Scientist: The target is a sigma-54 factor interaction domain-containing protein from unclassified Acidobacteriota, possibly just one domain of it: MRIIAATNANLEQLVQDGRFREDLYYRLNVIRLTIAPLRERRDEIPTLVHHFVGRAASEYAKGRLRVAEETMEHLVLYPWPGNVRQLQNELRRMVALADPDSVLTPTALSESILRATPRATRSGNGLEIVVPLTDKLIPTLTRIEGEMIRMALRSSQGRVDAAARALGISRKGLYLKRQRLGL

The starting design is a 65-residue minibinder: ERTYEFDFDEYLKMSVKERVAFWEEEAGFESLFDPEKERYVLFDKKDDGLIVLDKDGIPINPNAQ

Predicted structure:
């Protein structure tokens, strides 16, 4: 069995545009599978990290390396604009510099990753919240939205235009969100 | 955003091993089995994206509705 099409173009669109025979297309039970960027598959990052660290540890004769939980949190949160290739390169560099049989702590991460993924603490700067990712999507997003609006209004001493500017939204947008949320 | 289109009826006739090999041989992916989640994670060294298959080798595609 062979791939019918591997393209950045949608085959259904090609049929609609008359560029592909419609009767041939409908005779096939065709499934369309999209390659996803790493930031859309964050739940797979720990598996990839353990795989790449293990491979690199073998290549550089580092024995058994472990990844600290805090280090993994940074790796999962980072958006990886270079996707799998960037992740693999970062991990190879970290392993190459590691002591044998050691633990990869956050000090092994590139500074750019650490800066882009600051660790949330309850007592850090008082401007961060922790939300459980096991809750339903819409209530969770609503809670985050409400907390951000409350914090922006508090920091702006109730001044709506300053709060809207701090939130990166229009004054009208802030008004509508406050009405919806009862704030 | 790369897409692959293939005959699903023929794909389903394959064993799990044959389904994973199909991606490795025809599309140049590397496969990794995640024993905790019981999934195959497929990644292409040249194209920085992922495909995920369930334990039976069936693609998990959010856009397959």
């Amino acid at each position: 069995m062979r791939i019918i099409a591997a393209t950045n173009a949608n085959l259904e669109q090609l049929v609609q545009d008359g560029r592909f025979r419609e009767d041939l297309y409908y005779r096939l039970n065709v499934i369309r599978l999209t390659i996803a960027p790493l930031r859309e598959r964050r739940d797979e990052i720990p598996t990839l990290v353990h795989h790449f660290v293990g491979r690199a540890a073998s290549e550089y004769a580092k024995g058994r390396l472990r990844v600290a939980e805090e280090t993994m949190e940074h790796l999962v949160l980072y958006p990886w604009p270079g996707n799998v290739r960037q992740l693999q390169n970062e991990l190879r560099r970290m392993v190459a510099l590691a002591d044998p049989d050691s633990v990869l702590t956050p000090t092994a991460l590139s500074e750019s990753i650490l800066r882009a993924t600051p660790r949330a603490t309850r007592s850090g700067n008082g401007l961060e919240i922790v939300v459980p990712l096991t809750d339903k999507l819409i209530p969770t997003l609503t809670r985050i939205e409400g907390e951000m609006i409350r914090m922006a209004l508090r920091s702006s001493q109730g001044r709506v235009d300053a709060a809207a500017r701090a939130l990166g939204i229009s004054r009208k947008g802030l008004y509508l969100k406050r009405q919806r949320l009862g704030l | 955003e790369r897409t692959y289109e293939f005959d699903f009826d023929e794909y389903l006739k394959m064993s799990v091993k044959e389904r994973v090999a199909f991606w490795e041989e025809e599309a140049g992916f590397e496969s990794l089995f995640d024993p905790e989640k019981e999934r195959y994670v497929l990644f292409d060294k040249k194209d920085d994206g992922l495909i995920v298959l369930d334990k039976d080798g069936i693609p998990i595609n959010p856009n397959a509705q």

What is the site like?

Colleague: The binder's first strand pairs with target strands that carry hydrophobic I31, L33 and I35. Its other strands and loops meet target helices, where L48 and V84 lie among charged residues such as E44, R55 and R85. All structures and binding effects here come from computation rather than measurement.

Scientist: Is the binder mutation F6Y tolerated without loss of affinity?

Colleague: Yes, predicted affinity is about unchanged. Either ring at this first-strand position rests against target I31, and the backbone hydrogen bond to that residue persists. The added hydroxyl finds no steady partner, and the starting design remains the current lead.

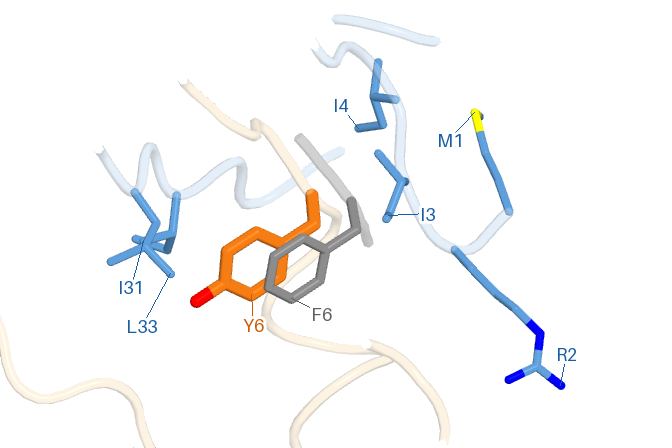
Binder mutation F6Y, with the old side chain gray, the new one orange and target residues, including I3, I31 and L33, blue. These views use one predicted model apiece and draw its polar contacts as dashes; a bond that most other predictions lack is treated as absent in the text.

Scientist: Assume F8R is introduced. Is binding predicted to drop?

Colleague: No, it's predicted to rise, and this design becomes the current lead. In the first helix, arginine keeps phenylalanine's backbone bond to target N29 and its packing against I31. Elsewhere, binder T3 gains a hydrogen bond to target T34. Arginine's long stem may supply the packing while its charged tip suits water better than a ring does.

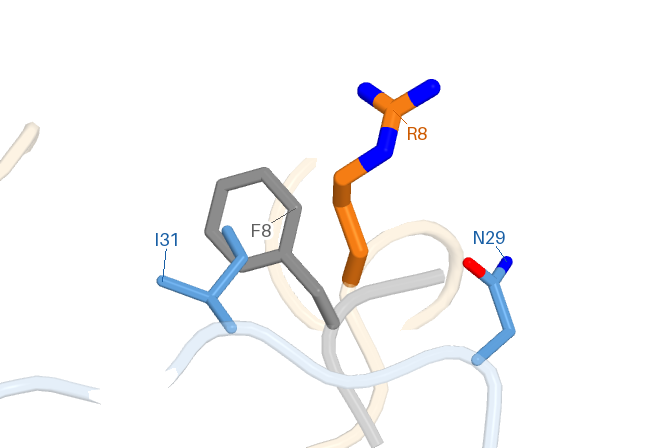
F8R beside target N29 and I31.

Scientist: If I51V is adopted, is it worth keeping?

Colleague: Yes, modelled binding improves, so it joins F8R in the current lead. This fourth-strand residue touches target L33 and I35 before and after. Binder Y4 now reaches target L33, and binder P59 reaches target I31 as binder F6 loses its packing there. Removing one carbon may let the surrounding residues settle closer.

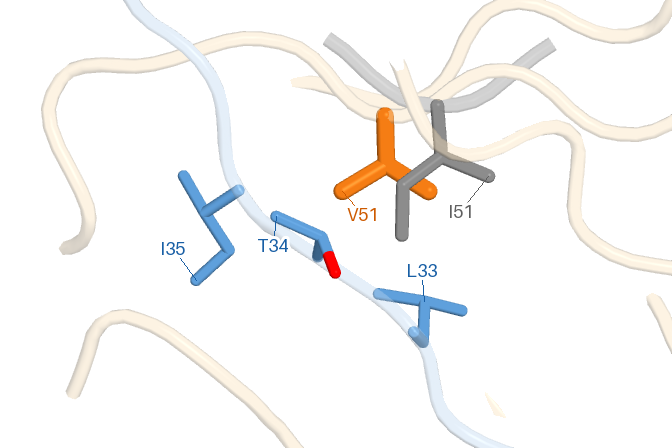
I51V with target L33, T34 and I35.

Scientist: Does D48E sacrifice binding strength?

Colleague: No, predicted strength is preserved. The longer loop residue trades a backbone hydrogen bond to target N83 for contact with R85, without forming a steady salt bridge. The exchange appears even, and the current lead keeps aspartate.

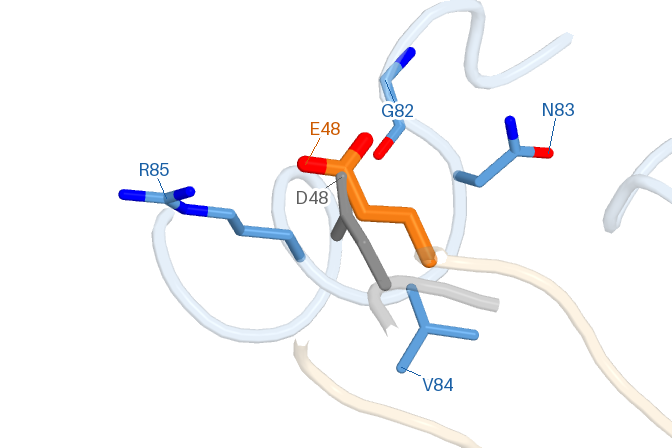
D48E near target N83, V84 and R85.

Scientist: Is A27L/K45E tolerated without losing affinity?

Colleague: Yes, and computed affinity even improves, so both enter the current lead. In the second helix, leucine reaches target I35, where alanine has no steady contact. In the loop, lysine only grazes target R85 and Q88, whereas glutamate forms a salt bridge with R55 and a hydrogen bond with Q88. Both make chemical sense, but arriving together, neither can take the credit alone.

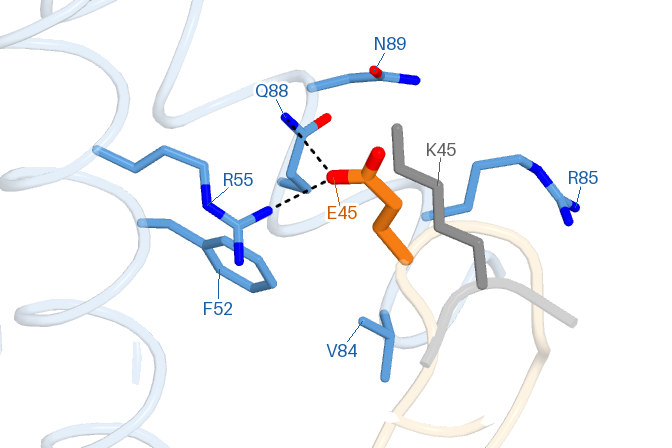
K45E among target R55, R85 and Q88.

Scientist: Suppose I60M goes in. Is binding expected to fall?

Colleague: No, it's expected to stay level. This loop position bonds to target R41 through its backbone, which either residue can do, so the side chain probably matters little. The current lead stands.

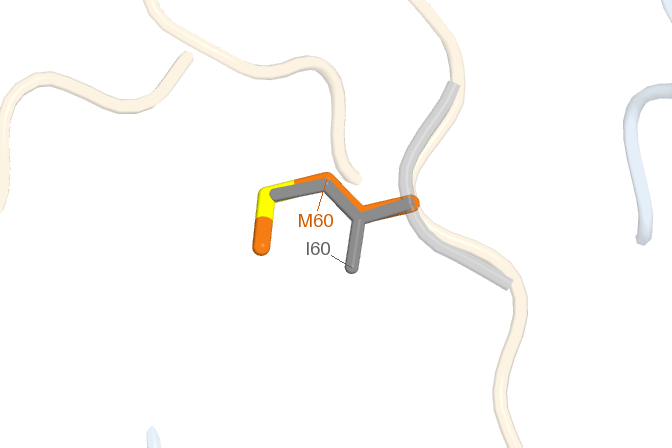
I60M, with the old binder laid onto the new pose and no target residue close enough to draw.

Scientist: Would V41L/D48E be worth keeping for binding?

Colleague: Not especially; predicted binding barely changes. Leucine in the third strand adds target T47 to valine's contacts with E44 and L48, while binder E48 keeps the backbone bond to target N83. Binder E45, however, loses its hydrogen bond to target Q88. Gains and losses may cancel, and neither mutation is retained.

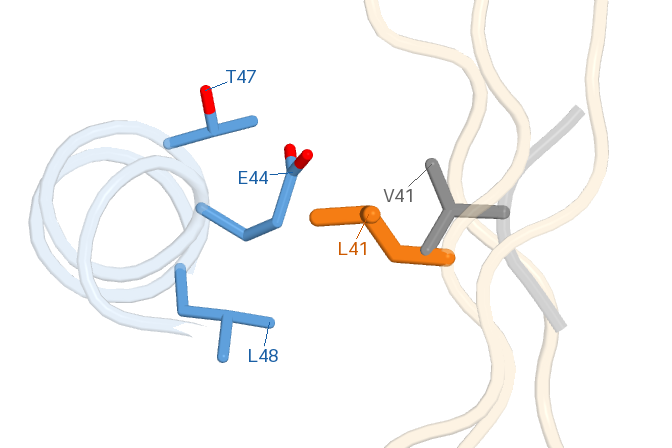
V41L against target E44, T47 and L48.

Scientist: Does L32Q/E45R cost binding strength?

Colleague: Yes, the predicted loss is large, and the pair is dropped. Glutamine in the second strand keeps contact with target H51 and adds a hydrogen bond. Arginine gives up glutamate's links to target R55 and Q88, making only a backbone bond to R85. Positive charge in this basic patch is a plausible cause, though L32Q may contribute.

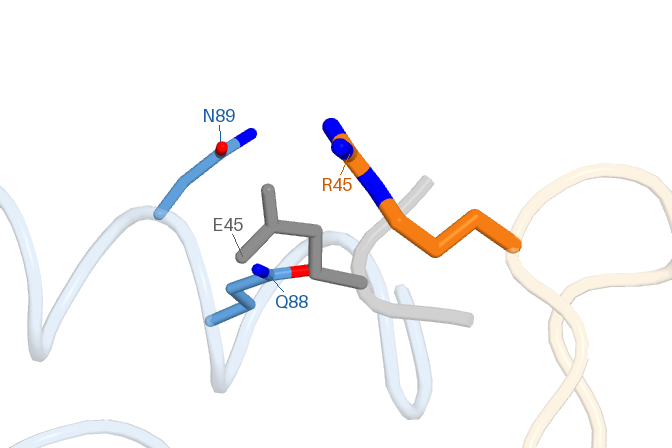
E45R near target Q88 and N89, with the old binder laid onto the new pose.

Scientist: Can the binder take R8W without loss of affinity?

Colleague: No, modelled affinity falls, so arginine stays. Tryptophan makes the same backbone bond to target N29 and likewise touches N29, V30 and I31, so those contacts don't explain the drop. Since phenylalanine also trails arginine, the position may prefer a flexible, charged side chain to an aromatic one.

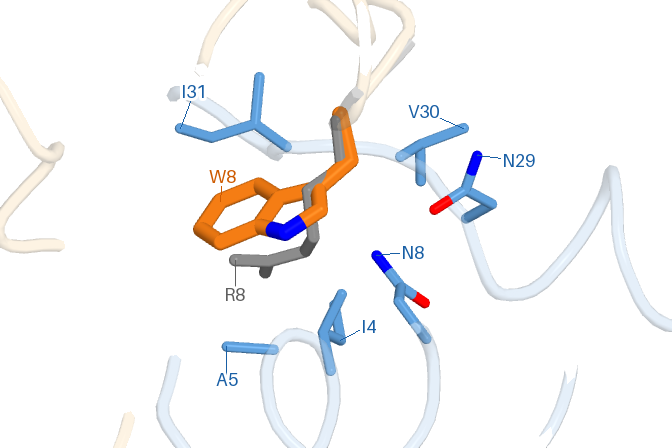
R8W by target N29, V30 and I31, with the old binder superimposed on the new pose.

Scientist: Assume G49D is introduced. Does predicted binding drop?

Colleague: Yes, it drops in the prediction, and glycine is kept. This loop glycine only skims target I35, A36, P37 and V84. Aspartate leans on target I35, while binder L27 loses its contact there. The loop may need glycine's backbone freedom, or a charge may sit poorly against that hydrophobic side chain.

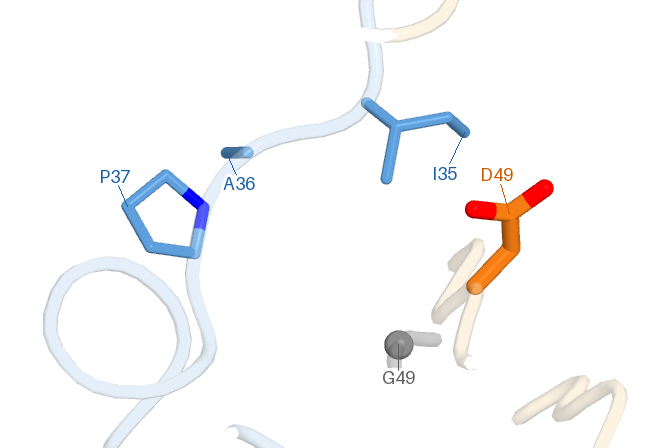
G49D alongside target I35, A36 and P37.

Scientist: If D44E/E45Y is adopted, does it earn its place?

Colleague: No, computed binding declines, leaving the current lead unchanged. Binder loop position 44 hardly meets the target with either acid. Tyrosine lies against target V84, R85 and Q88 and still hydrogen-bonds to Q88, but the salt bridge to R55 disappears. Extra packing may not replace that charge pairing, although the two mutations aren't separated.

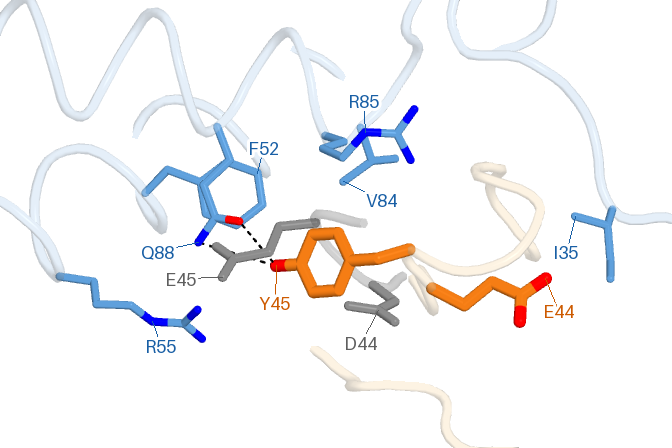
D44E/E45Y with target I35, R55, V84, R85 and Q88, the old binder overlaid on the new pose.

Scientist: Does F43Y sacrifice any strength?

Colleague: No, strength is predicted to hold about steady. The third-strand ring exchanges contacts with target L48, H51 and F52 for one with V84, and binder E30 loses its salt bridge to target R55. New packing elsewhere, including binder Y4 on target L33, may compensate. The current lead keeps phenylalanine.

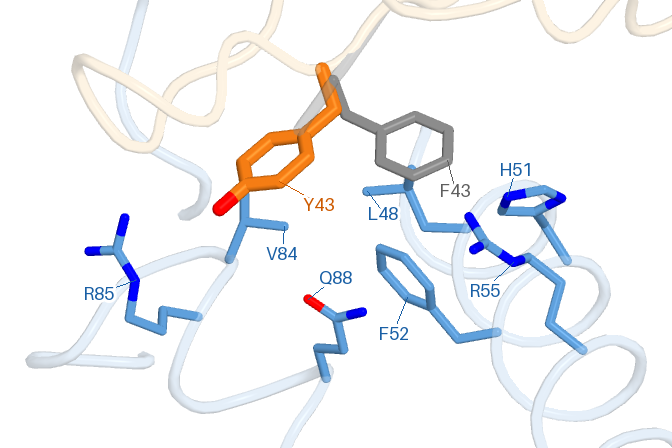
F43Y amid target L48, H51, F52 and V84.

Scientist: Is F6Y/K46E tolerated with affinity intact?

Colleague: Yes, expected affinity is much the same. Glutamate at loop position 46 forms a salt bridge with target R85, which lysine only brushes. Tyrosine keeps the backbone bond to target I31 but lacks the packing on M1, R2 and I3 that phenylalanine has in the current lead. The effects could offset each other or both be small; neither mutation goes forward.

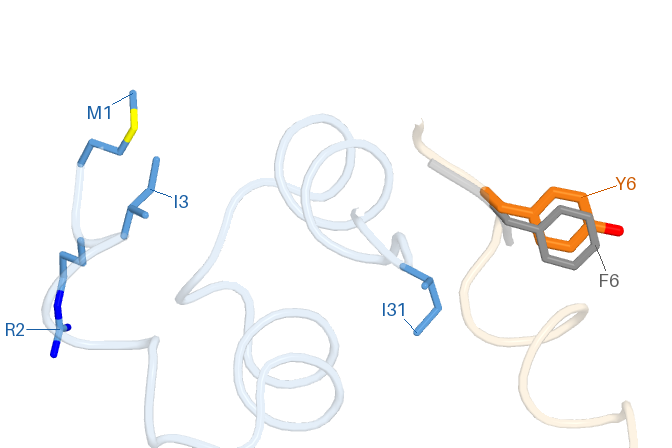
F6Y beside target M1, R2, I3 and I31.

Scientist: Suppose the binder carries R2N. Is binding predicted to weaken?

Colleague: Yes, it's predicted to weaken greatly, so arginine stays. Both residues pair their first-strand backbone with target I35 and rest against it, leaving no direct explanation. Binder L27 loses contact with target I35, but that also happens with F43Y at no evident cost. Arginine's length or charge may matter in ways these contacts miss.

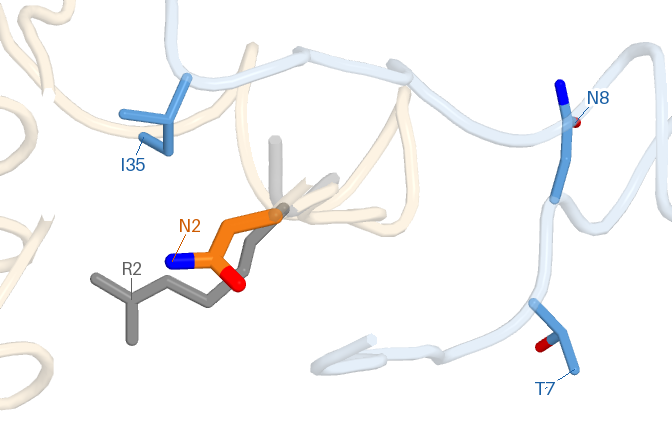
R2N with target T7, N8 and I35.

Scientist: Would K37E be worth adopting?

Colleague: No, modelled binding declines, and lysine remains. This loop lysine sits at the fringe of target D43 and E44, whereas glutamate has no lasting contact. Placing an acid near two others probably turns loose attraction into repulsion, since charges act even without close packing.

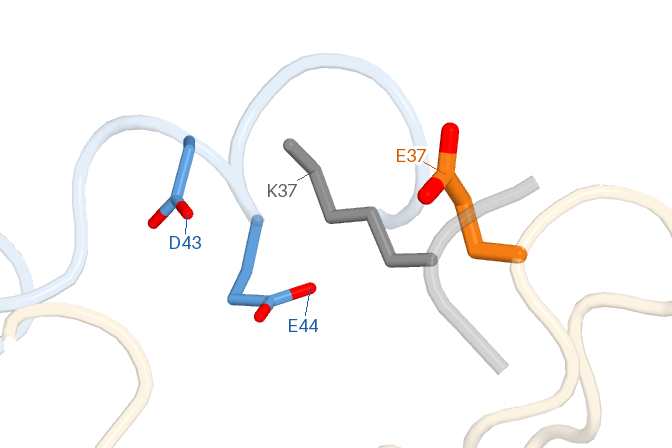
K37E and target D43 and E44.

Scientist: Does D34Q give up binding strength?

Colleague: Yes, predicted strength is lost, so aspartate stays. In the second strand, it hydrogen-bonds to target T47 while lying near the like charge of E44. Glutamine removes that repulsion and bonds to both, which looks favorable, so the local contacts don't explain the result. Lost packing elsewhere, including binder V41 on target L48, might contribute.

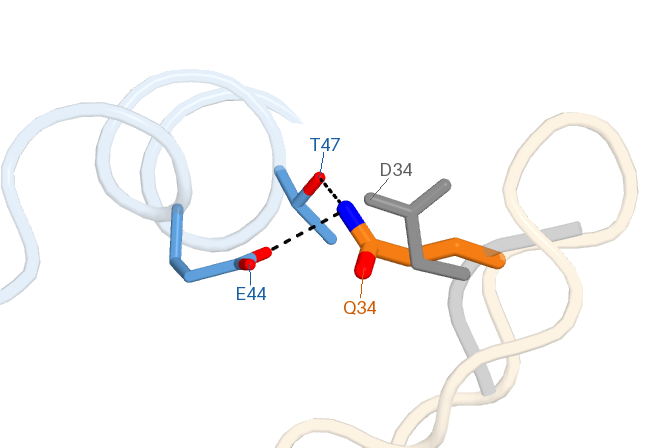
D34Q next to target E44 and T47.

Scientist: Is F6L tolerated without a fall in affinity?

Colleague: Yes, computed affinity is about unchanged, and the current lead stands. Leucine loses the ring's contacts with target M1, R2 and I3 but retains the backbone bond to I31. Together with F6Y, this suggests that strand pairing matters more here than which bulky side chain is present.

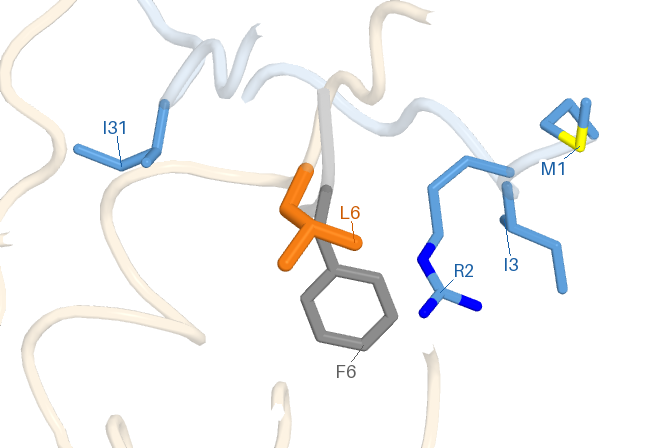
F6L near target M1, R2, I3 and I31.

Scientist: Which design comes out best overall?

Colleague: The one carrying F8R/A27L/K45E/I51V, which is predicted to bind far better than the start, with a confidently modelled interface: ERTYEFDRDEYLKMSVKERVAFWEEELGFESLFDPEKERYVLFDEKDDGLVVLDKDGIPINPNAQ

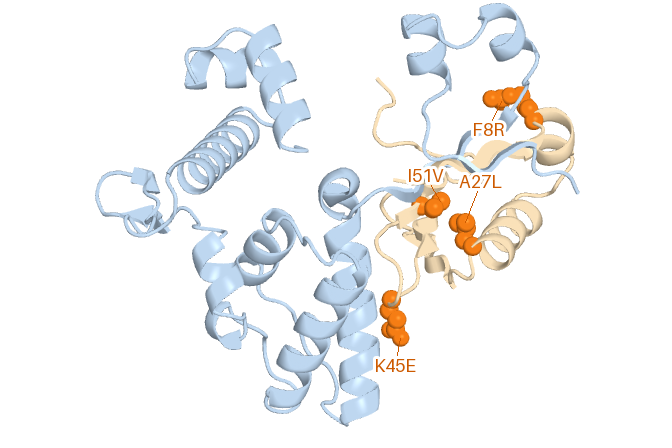
The final complex, with the target pale blue, the binder pale orange and the F8R/A27L/K45E/I51V side chains as orange spheres.

Scientist: So what does this target want from a binder?

Colleague: The predictions favor backbone pairing along the binder's first strand, backed by hydrophobic cover for target L33 and I35. Valine suits binder position 51 better than isoleucine, while binder V41 and L50 supply nonpolar contact with the target helices. Leucine at binder 27 and glutamate at 45 are favored as a pair, one reaching target I35 and the other target R55 and Q88.

They also favor keeping the binder's arginines at 2 and 8, aspartate at 34, glycine at 49 and lysine at 37, near the target's acidic patch. Binder positions 6, 43, 48 and 60 tolerate the conservative changes tried. The predictions argue against asparagine at 2, aromatics at 8, glutamine at 34 and acids at 37 or 49, and, on the evidence of paired mutations only, against giving up the glutamate at 45.